# Designing a minibinder against a PTS EIIB domain

Our target was a PTS EIIB type-2 domain-containing protein from Bacillota. Its site combined a loop rich in glycine and alanine, a neighbouring strand and loop, and a largely hydrophobic helical patch.

The target sequence: MAEEKIVVVVCGAGFATSTAGENEVKKVAKELGIKVKLNKRRATELKTVLSTMQPDMYLLMTPVTTELNAPKVNGVPFISGIGKEEAMEEMRQILKG

The starting minibinder, 87 residues long: PSMIHKFIWAFLEKASDEEADRGVKMLFIIFEDEDLREKLIDAADNVDNIDELADEMVRAAKDGDEEAARRFVEEAARKYGRRHHHH

Predicted complex (target, then binder):
């Protein structure tokens, strides 16, 4: 079954941002009935990620200007609670993939 | 809510790991309280330089508790709230 998806959660700074993002990805995975491997990385590690991985999705919990090799979702709505459903739907569409 | 999200990004760019962790906890407190949420959104919509608001949040995040969250939002509302832009 290899519908196991790889999600990189890009954090700039702290546990609370990565935890919030990871929790939302886990919710989507449960809704879709898929397995997800979560990789927490800092923005400064993105060069290494781009050279060593092909994620299915990035969830951005910090600003990133680097061109990424997979679709990205803005995770700030998961902090503010504003626009959260739209961000969840974006993740669903990418991960159904 | 473009400006509130720009504010959050600016804060996350500036904060150390510990400051970001505490600041995100403050944001959860703020966004769960209807009055504080509205004040912060208004301040972010009206401030001329979003980086100033972000710098203030970094300083508040050194404490990162409920009192720091309330003080930050009340001061932001006082400095940058809608009446500051009425002419």
């Amino acid at each position: 079954m290899a519908e196991e998806k790889i999600v990189v959660v890009v954090c700039g700074a702290g546990f609370a941002t990565s935890t919030a993002g990871e929790n939302e990805v886990k919710k989507v995975a449960k809704e879709l009935g898929i397995k997800v491997k979560l990789n927490k990385r800092r923005a400064t590690e993105l060069k290494t990620v781009l050279s060593t991985m092909q994620p299915d999705m990035y969830l951005l919990m910090t600003p990133v200007t680097t061109e990424l090799n997979a679709p990205k979702v803005n995770g700030v709505p998961f902090i503010s609670g504003i626009g959260k459903e739209e961000a969840m739907e974006e993740m669903r569409q990418i991960l159904k993939g | 809510p473009s400006m509130i999200h720009k504010f959050i990004w600016a804060f996350l760019e500036k904060a150390s790991d510990e400051e970001a962790d505490r600041g995100v906890k403050m944001l959860f407190i703020i966004f769960e309280d209807e009055d504080l949420r509205e004040k912060l959104i208004d301040a972010a919509d009206n401030v001329d330089n979003i980086d100033e608001l972000a710098d203030e949040m970094v300083r508040a995040a050194k404490d990162g508790d409920e009192e720091a969250a309330r003080r930050f939002v009340e001061e932001a509302a006082r400095k940058y709230g809608r009446r500051h832009h009425h002419h």

Every structure and every effect on binding described here was predicted by computation, not measured.

At the outset, the binder's first helix placed His5, Ile8 and Trp9 around target Val76, and Glu13 against target Pro63. Its second helix brought Leu27 and Phe28 to target Ile79, while binder Asp17 formed a salt bridge with target Arg42. A script chose the substitutions, making each candidate from the best design so far, which we will call the template.

Candidate 1. We began with p.Trp9Arg. This first-helix tryptophan lay against target Leu60, Met61, Thr62, Pro63, Asn74 and Val76. Predicted affinity fell, and the starting design remained the template. The variant could not be placed reliably on the target, but a flexible, charged side chain was probably a poor replacement for a broad ring on this mostly nonpolar surface.

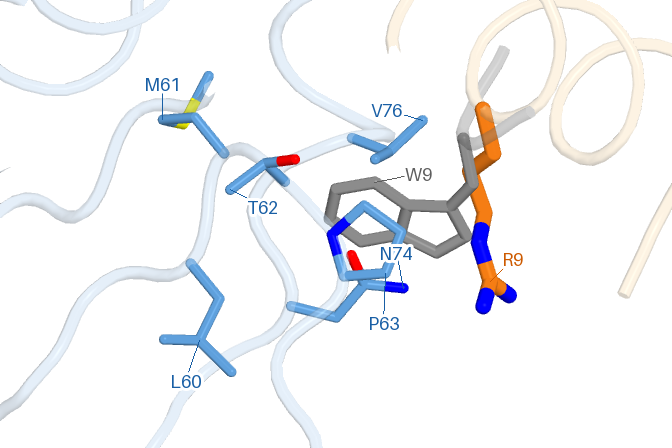
The p.Trp9Arg substitution, with the old side chain gray, the new one orange, and target Leu60, Met61, Thr62, Pro63, Asn74 and Val76 blue. The close-ups each come from a single predicted structure, whose polar contacts are dashed; the discussion ignores those that don't recur across predictions.

Candidate 2. Next came p.His5Asn/p.Phe28Lys/p.Val58Ile. Binder His5 touched target Val76, Pro77 and Ile82 and hydrogen-bonded to Ser80; binder Phe28 met target Ile79, and Val58, in the binder's fourth helix, had no lasting contact. Predicted affinity was about unchanged, so the template stayed. Asn5 kept target Val76 and Ser80 and added a hydrogen bond to the Ile82 backbone, while binder Ile4 settled against that same residue. Lys28 only grazed target Ala16, and Ile58 remained uninvolved. A gain and a loss may have cancelled.

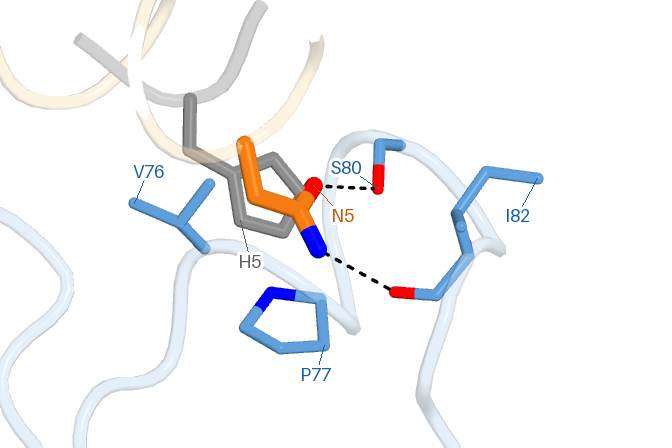
The p.His5Asn substitution beside target Val76, Pro77, Ser80 and Ile82.

Candidate 3. The substitution p.Ile4Gln changed a first-helix residue that just brushed target Ile82. It was expected to reduce affinity and was dropped. No dependable arrangement of the complex emerged. So light a contact explains little, although a polar amide may have been unwelcome beside the target's isoleucine.

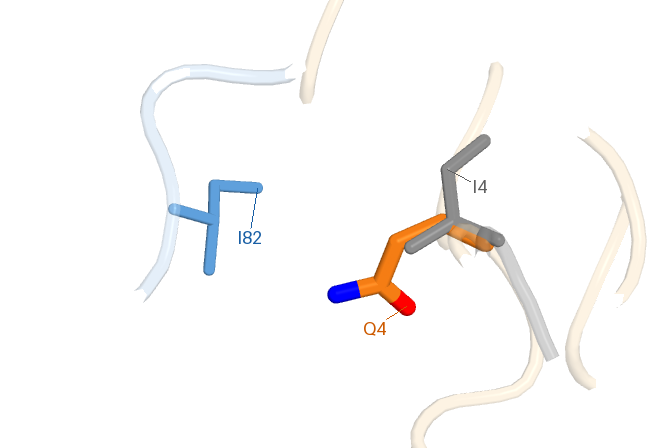
The p.Ile4Gln substitution with target Ile82.

Candidate 4. Further along that helix, p.Glu13Ile replaced a glutamate resting on target Pro63. Predicted affinity held roughly steady, and we kept the template. Isoleucine met the same proline. Binder Leu12 gained contact with target Thr17 as binder Val24 lost it, and binder Asp17 touched target Gly14 and hydrogen-bonded to its backbone. Apparently these rearrangements brought no net benefit.

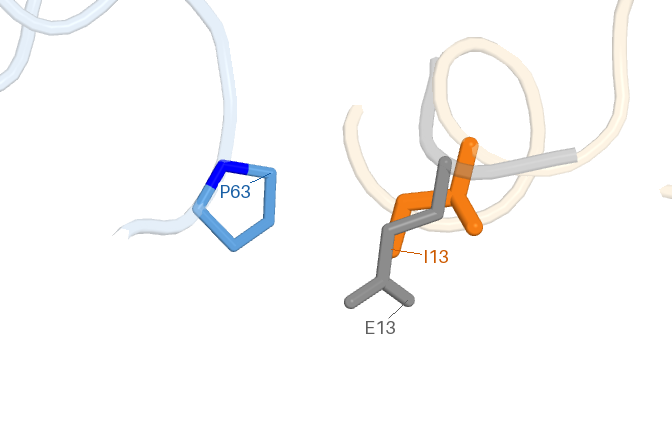
The p.Glu13Ile substitution with target Pro63.

Candidate 5. With p.His5Ile, we returned to the histidine that touched target Val76, Pro77 and Ile82 and hydrogen-bonded to Ser80. Predicted affinity fell sharply, leaving the template in place. The new contacts could not be trusted. Unlike histidine and asparagine, isoleucine has no side-chain group for hydrogen bonding, which suggests that the bond to target Ser80 mattered despite the greasy surroundings.

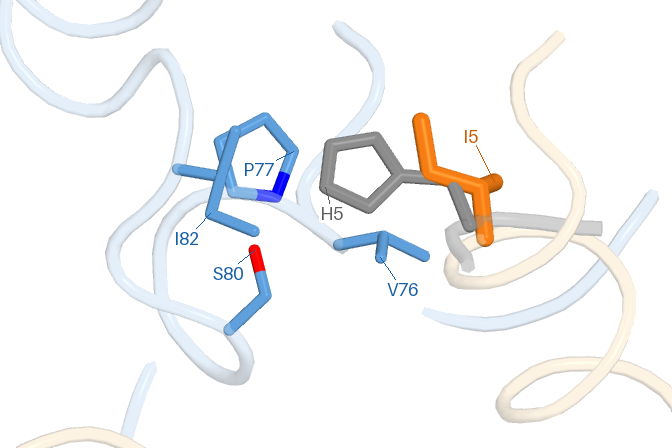
The p.His5Ile substitution beside target Val76, Pro77, Ser80 and Ile82.

Candidate 6. Then came p.Ala15Lys/p.Asp21Pro/p.Phe28Ile. Ala15, in a binder loop, had no stable contact; in the second helix, Asp21 hydrogen-bonded to the backbone of target Ala16, and Phe28 leaned on target Ile79. The combination was expected to reduce affinity and was set aside. Lys15 skimmed target Gly12, Ala13 and Thr62, Pro21 skimmed target Ala13 and Gly14, and Ile28 lost touch, although binder Ile41 reached target Ile82. Losing the hydrogen bond or the aromatic packing could have hurt, as could proline in a helix, but no single substitution can be blamed.

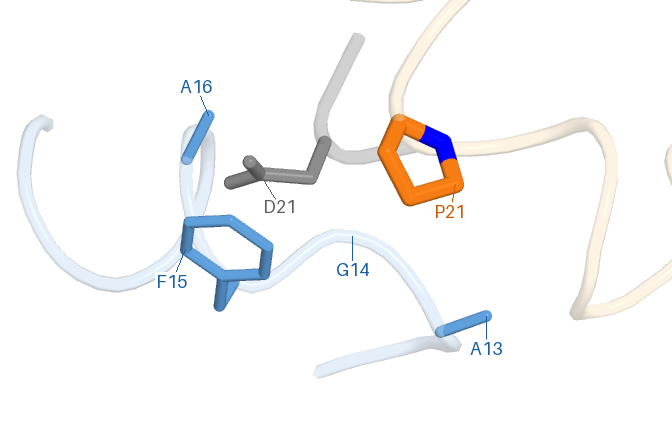
The p.Asp21Pro substitution beside target Ala13, Gly14, Phe15 and Ala16.

Candidate 7. In p.Trp9Asp, aspartate replaced the ring that spanned target Leu60 through Pro63, Asn74 and Val76. There was a large fall in predicted affinity, and the template stood. The binder's placement was uncertain. Aspartate presumably left much of this surface uncovered while introducing a charge that is costly to bury.

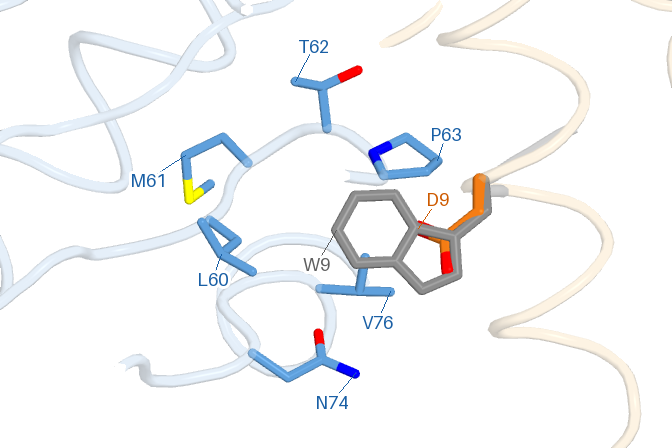
The p.Trp9Asp variant laid onto the template's pose, with target Leu60, Met61, Thr62, Pro63, Asn74 and Val76.

Candidate 8. In the second helix, p.Leu27Ile exchanged a leucine lying against target Ile79 for its isomer. Predicted affinity fell, so leucine stayed. Isoleucine still touched target Ile79, and binder Phe31 gained contact with target Ile82, so the contacts do not explain the result. Branching nearer the backbone may have suited the helix less well.

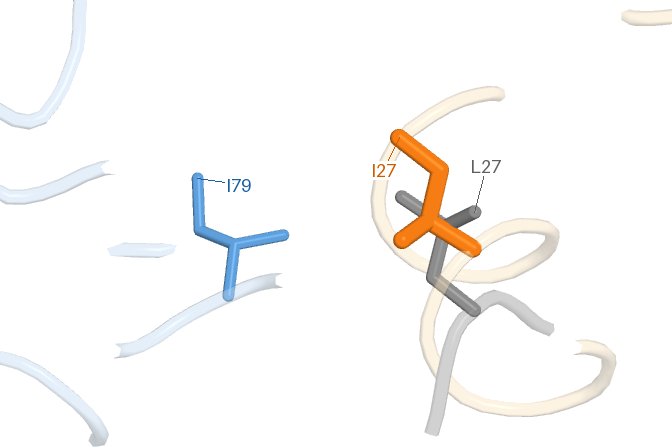
The p.Leu27Ile substitution with target Ile79.

Candidate 9. The substitution p.Trp9Phe put a different aromatic where tryptophan covered target Leu60 through Pro63, Asn74 and Val76. This was expected to reduce affinity, and it was not retained. No reliable binding geometry was found. Taken with arginine and aspartate, the result suggests that the site favored tryptophan's particular size and shape, beyond simply being aromatic.

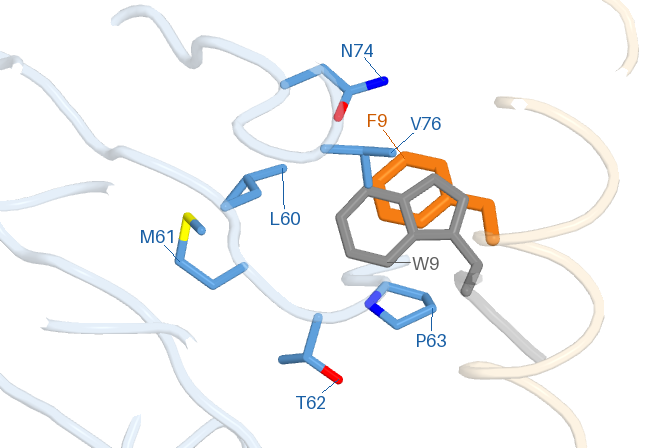
The p.Trp9Phe substitution beside target Leu60, Met61, Thr62, Pro63, Asn74 and Val76.

Candidate 10. Here p.His5Asn appeared alone, replacing the histidine that contacted target Val76, Pro77, Ser80 and Ile82. Predicted affinity rose, and this became the template. Asparagine retained the packing against target Val76 and Pro77 and the hydrogen bond to Ser80, and added one to the Ile82 backbone. Binder Ile4 and Ile41 also closed onto target Ile82. The compact amide probably fitted these polar groups better. Looking back, we can infer that one or both of the other substitutions in candidate 2 had offset this benefit.

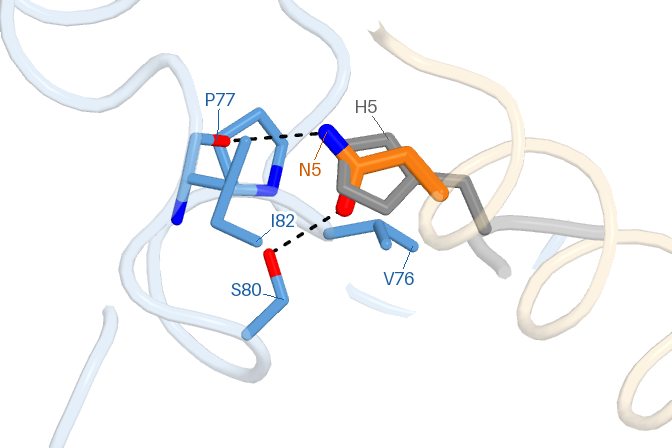
The p.His5Asn substitution among target Val76, Pro77, Ser80 and Ile82.

Candidate 11. With p.Glu32Asp, a second-helix residue that had no persistent target contact was shortened. Predicted affinity was essentially the same, and the template was kept. Aspartate did not engage the target either, so conserving the charge outside the interface probably changed little.

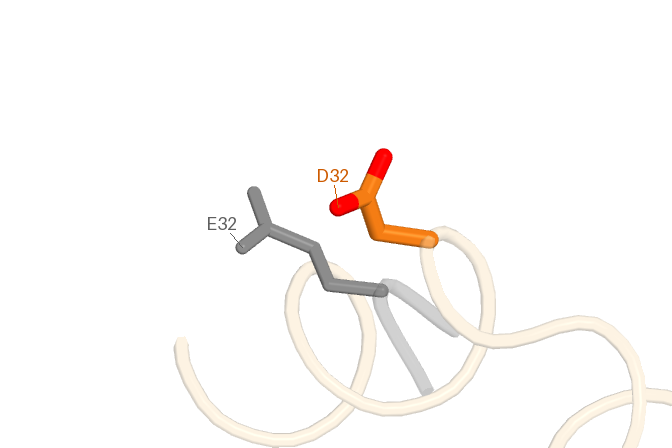
The p.Glu32Asp substitution, with no target residue near enough to be drawn.

Candidate 12. This candidate carried p.Ile4Val/p.Phe31Met/p.Val73Ala. Binder Ile4 lay against target Ile82, second-helix Phe31 lay against target Ser80, and Val73, in the binder's fifth helix, made no regular contact. Together the substitutions were expected to enhance affinity, and all entered the template. Met31 reached both Ser80 and Ile82 of the target, whereas Val4 only brushed the latter, and binder Val24 lost contact with target Ala16. Flexible methionine may have followed the surface better, but its contribution was never isolated.

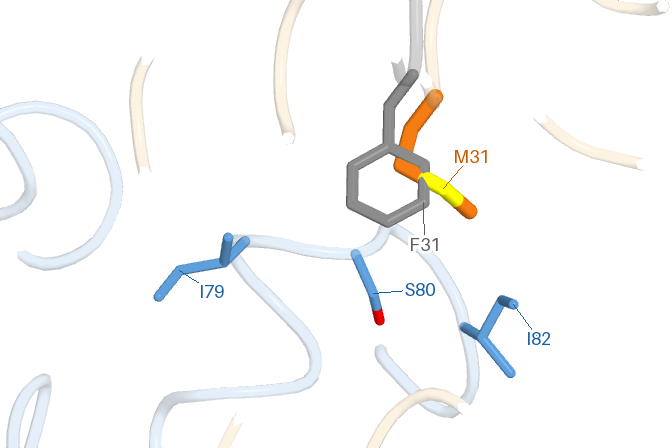
The p.Phe31Met substitution beside target Ile79, Ser80 and Ile82.

Candidate 13. Early in the second helix, p.Asp17Glu lengthened an aspartate that, in this template, simply rested on target Ala13. Predicted affinity hardly moved, and aspartate was retained. Glutamate kept that contact and formed a salt bridge with target Arg42. The attraction may have been offset by the cost of shedding water and restraining a longer side chain.

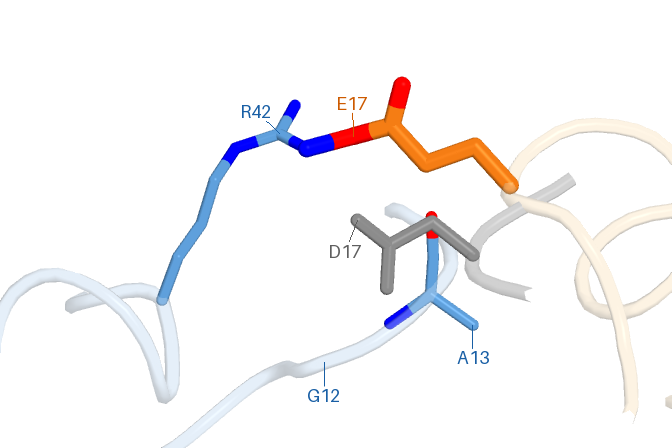
The p.Asp17Glu substitution beside target Gly12, Ala13 and Arg42.

Candidate 14. At the same position, p.Asp17Leu made the residue touching target Ala13 hydrophobic. This time predicted affinity fell, and the template was unchanged. Leucine still met that alanine, so lost packing was not the evident cause. Since both acids were tolerated, this spot near target Arg42 may have preferred a polar or negative group.

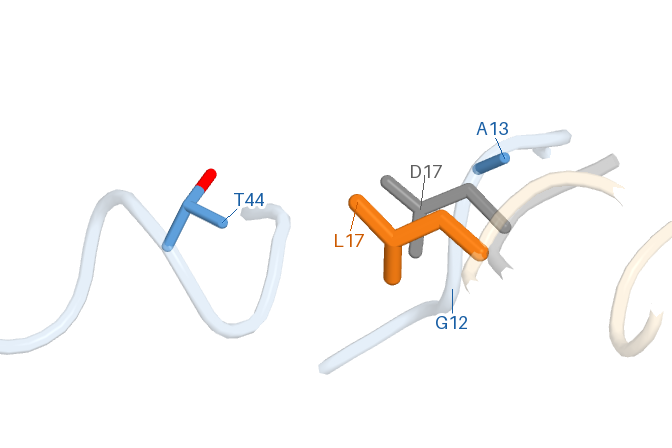
The p.Asp17Leu substitution beside target Gly12, Ala13 and Thr44.

Candidate 15. Back in the first helix, p.Glu13Gly removed the side chain that rested on target Pro63. The change was expected to enhance affinity and was carried forward. Glycine scarcely reached the proline, and no new contact accounted for the gain. Because isoleucine had performed much like glutamate, relief from bulk or greater backbone freedom seems likelier than removal of charge alone.

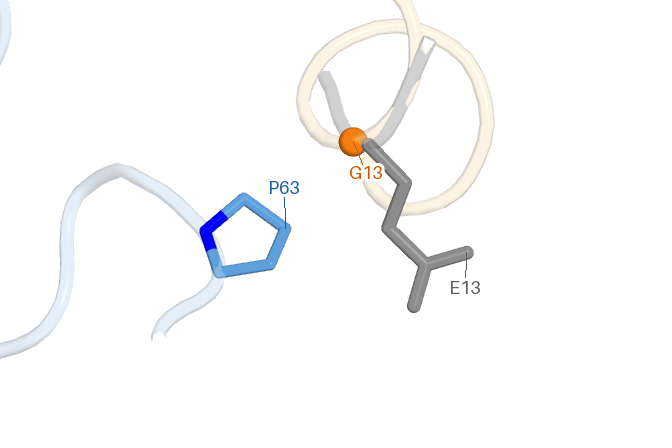
The p.Glu13Gly substitution with target Pro63.

Candidate 16. In the binder's amino-terminal loop, p.Ser2Pro replaced a serine in glancing contact with target Ile82. Predicted affinity rose, giving us a new template. Proline sat against that isoleucine; its ring probably supplied a nonpolar surface while steadying the start of the chain.

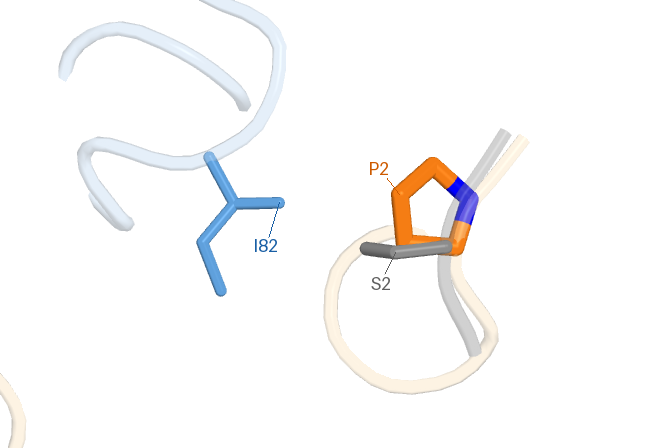
The p.Ser2Pro substitution with target Ile82.

The best design overall was candidate 16, carrying p.Ser2Pro/p.Ile4Val/p.His5Asn/p.Glu13Gly/p.Phe31Met/p.Val73Ala. Its predicted affinity was far above that of the starting design, and its interface was modelled with confidence.

Its sequence: PPMVNKFIWAFLGKASDEEADRGVKMLFIIMEDEDLREKLIDAADNVDNIDELADEMVRAAKDGDEEAARRFAEEAARKYGRRHHHH

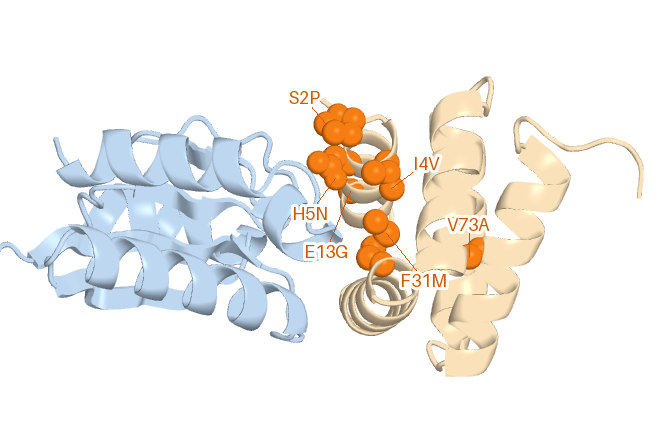
The whole final complex, with the target pale blue, the binder pale orange and the side chains that differ from the start as orange spheres.

So what did this target want from a binder? In the first helix, the predictions favored tryptophan at position 9, spread over the target surface around Pro63 and Val76, and a compact hydrogen-bonding asparagine at position 5, addressing target Ser80 and the Ile82 backbone. They also favored nonpolar company for target Ile82, supplied by binder Pro2, Met31 and Ile41, although only the proline was tested alone. Binder Val24, Leu27 and Phe28 covered target Ile79, and binder Asp21 held the backbone of target Ala16. Glycine did best at binder position 13, and either acid served at position 17.

The predictions argued against smaller or charged replacements for binder Trp9, and against glutamine at position 4, isoleucine at 5 or 27, and leucine at 17. They favored hydrophobic groups of the appropriate shape on the target's nonpolar surfaces, with polar partners preserved wherever it offered a hydrogen bond.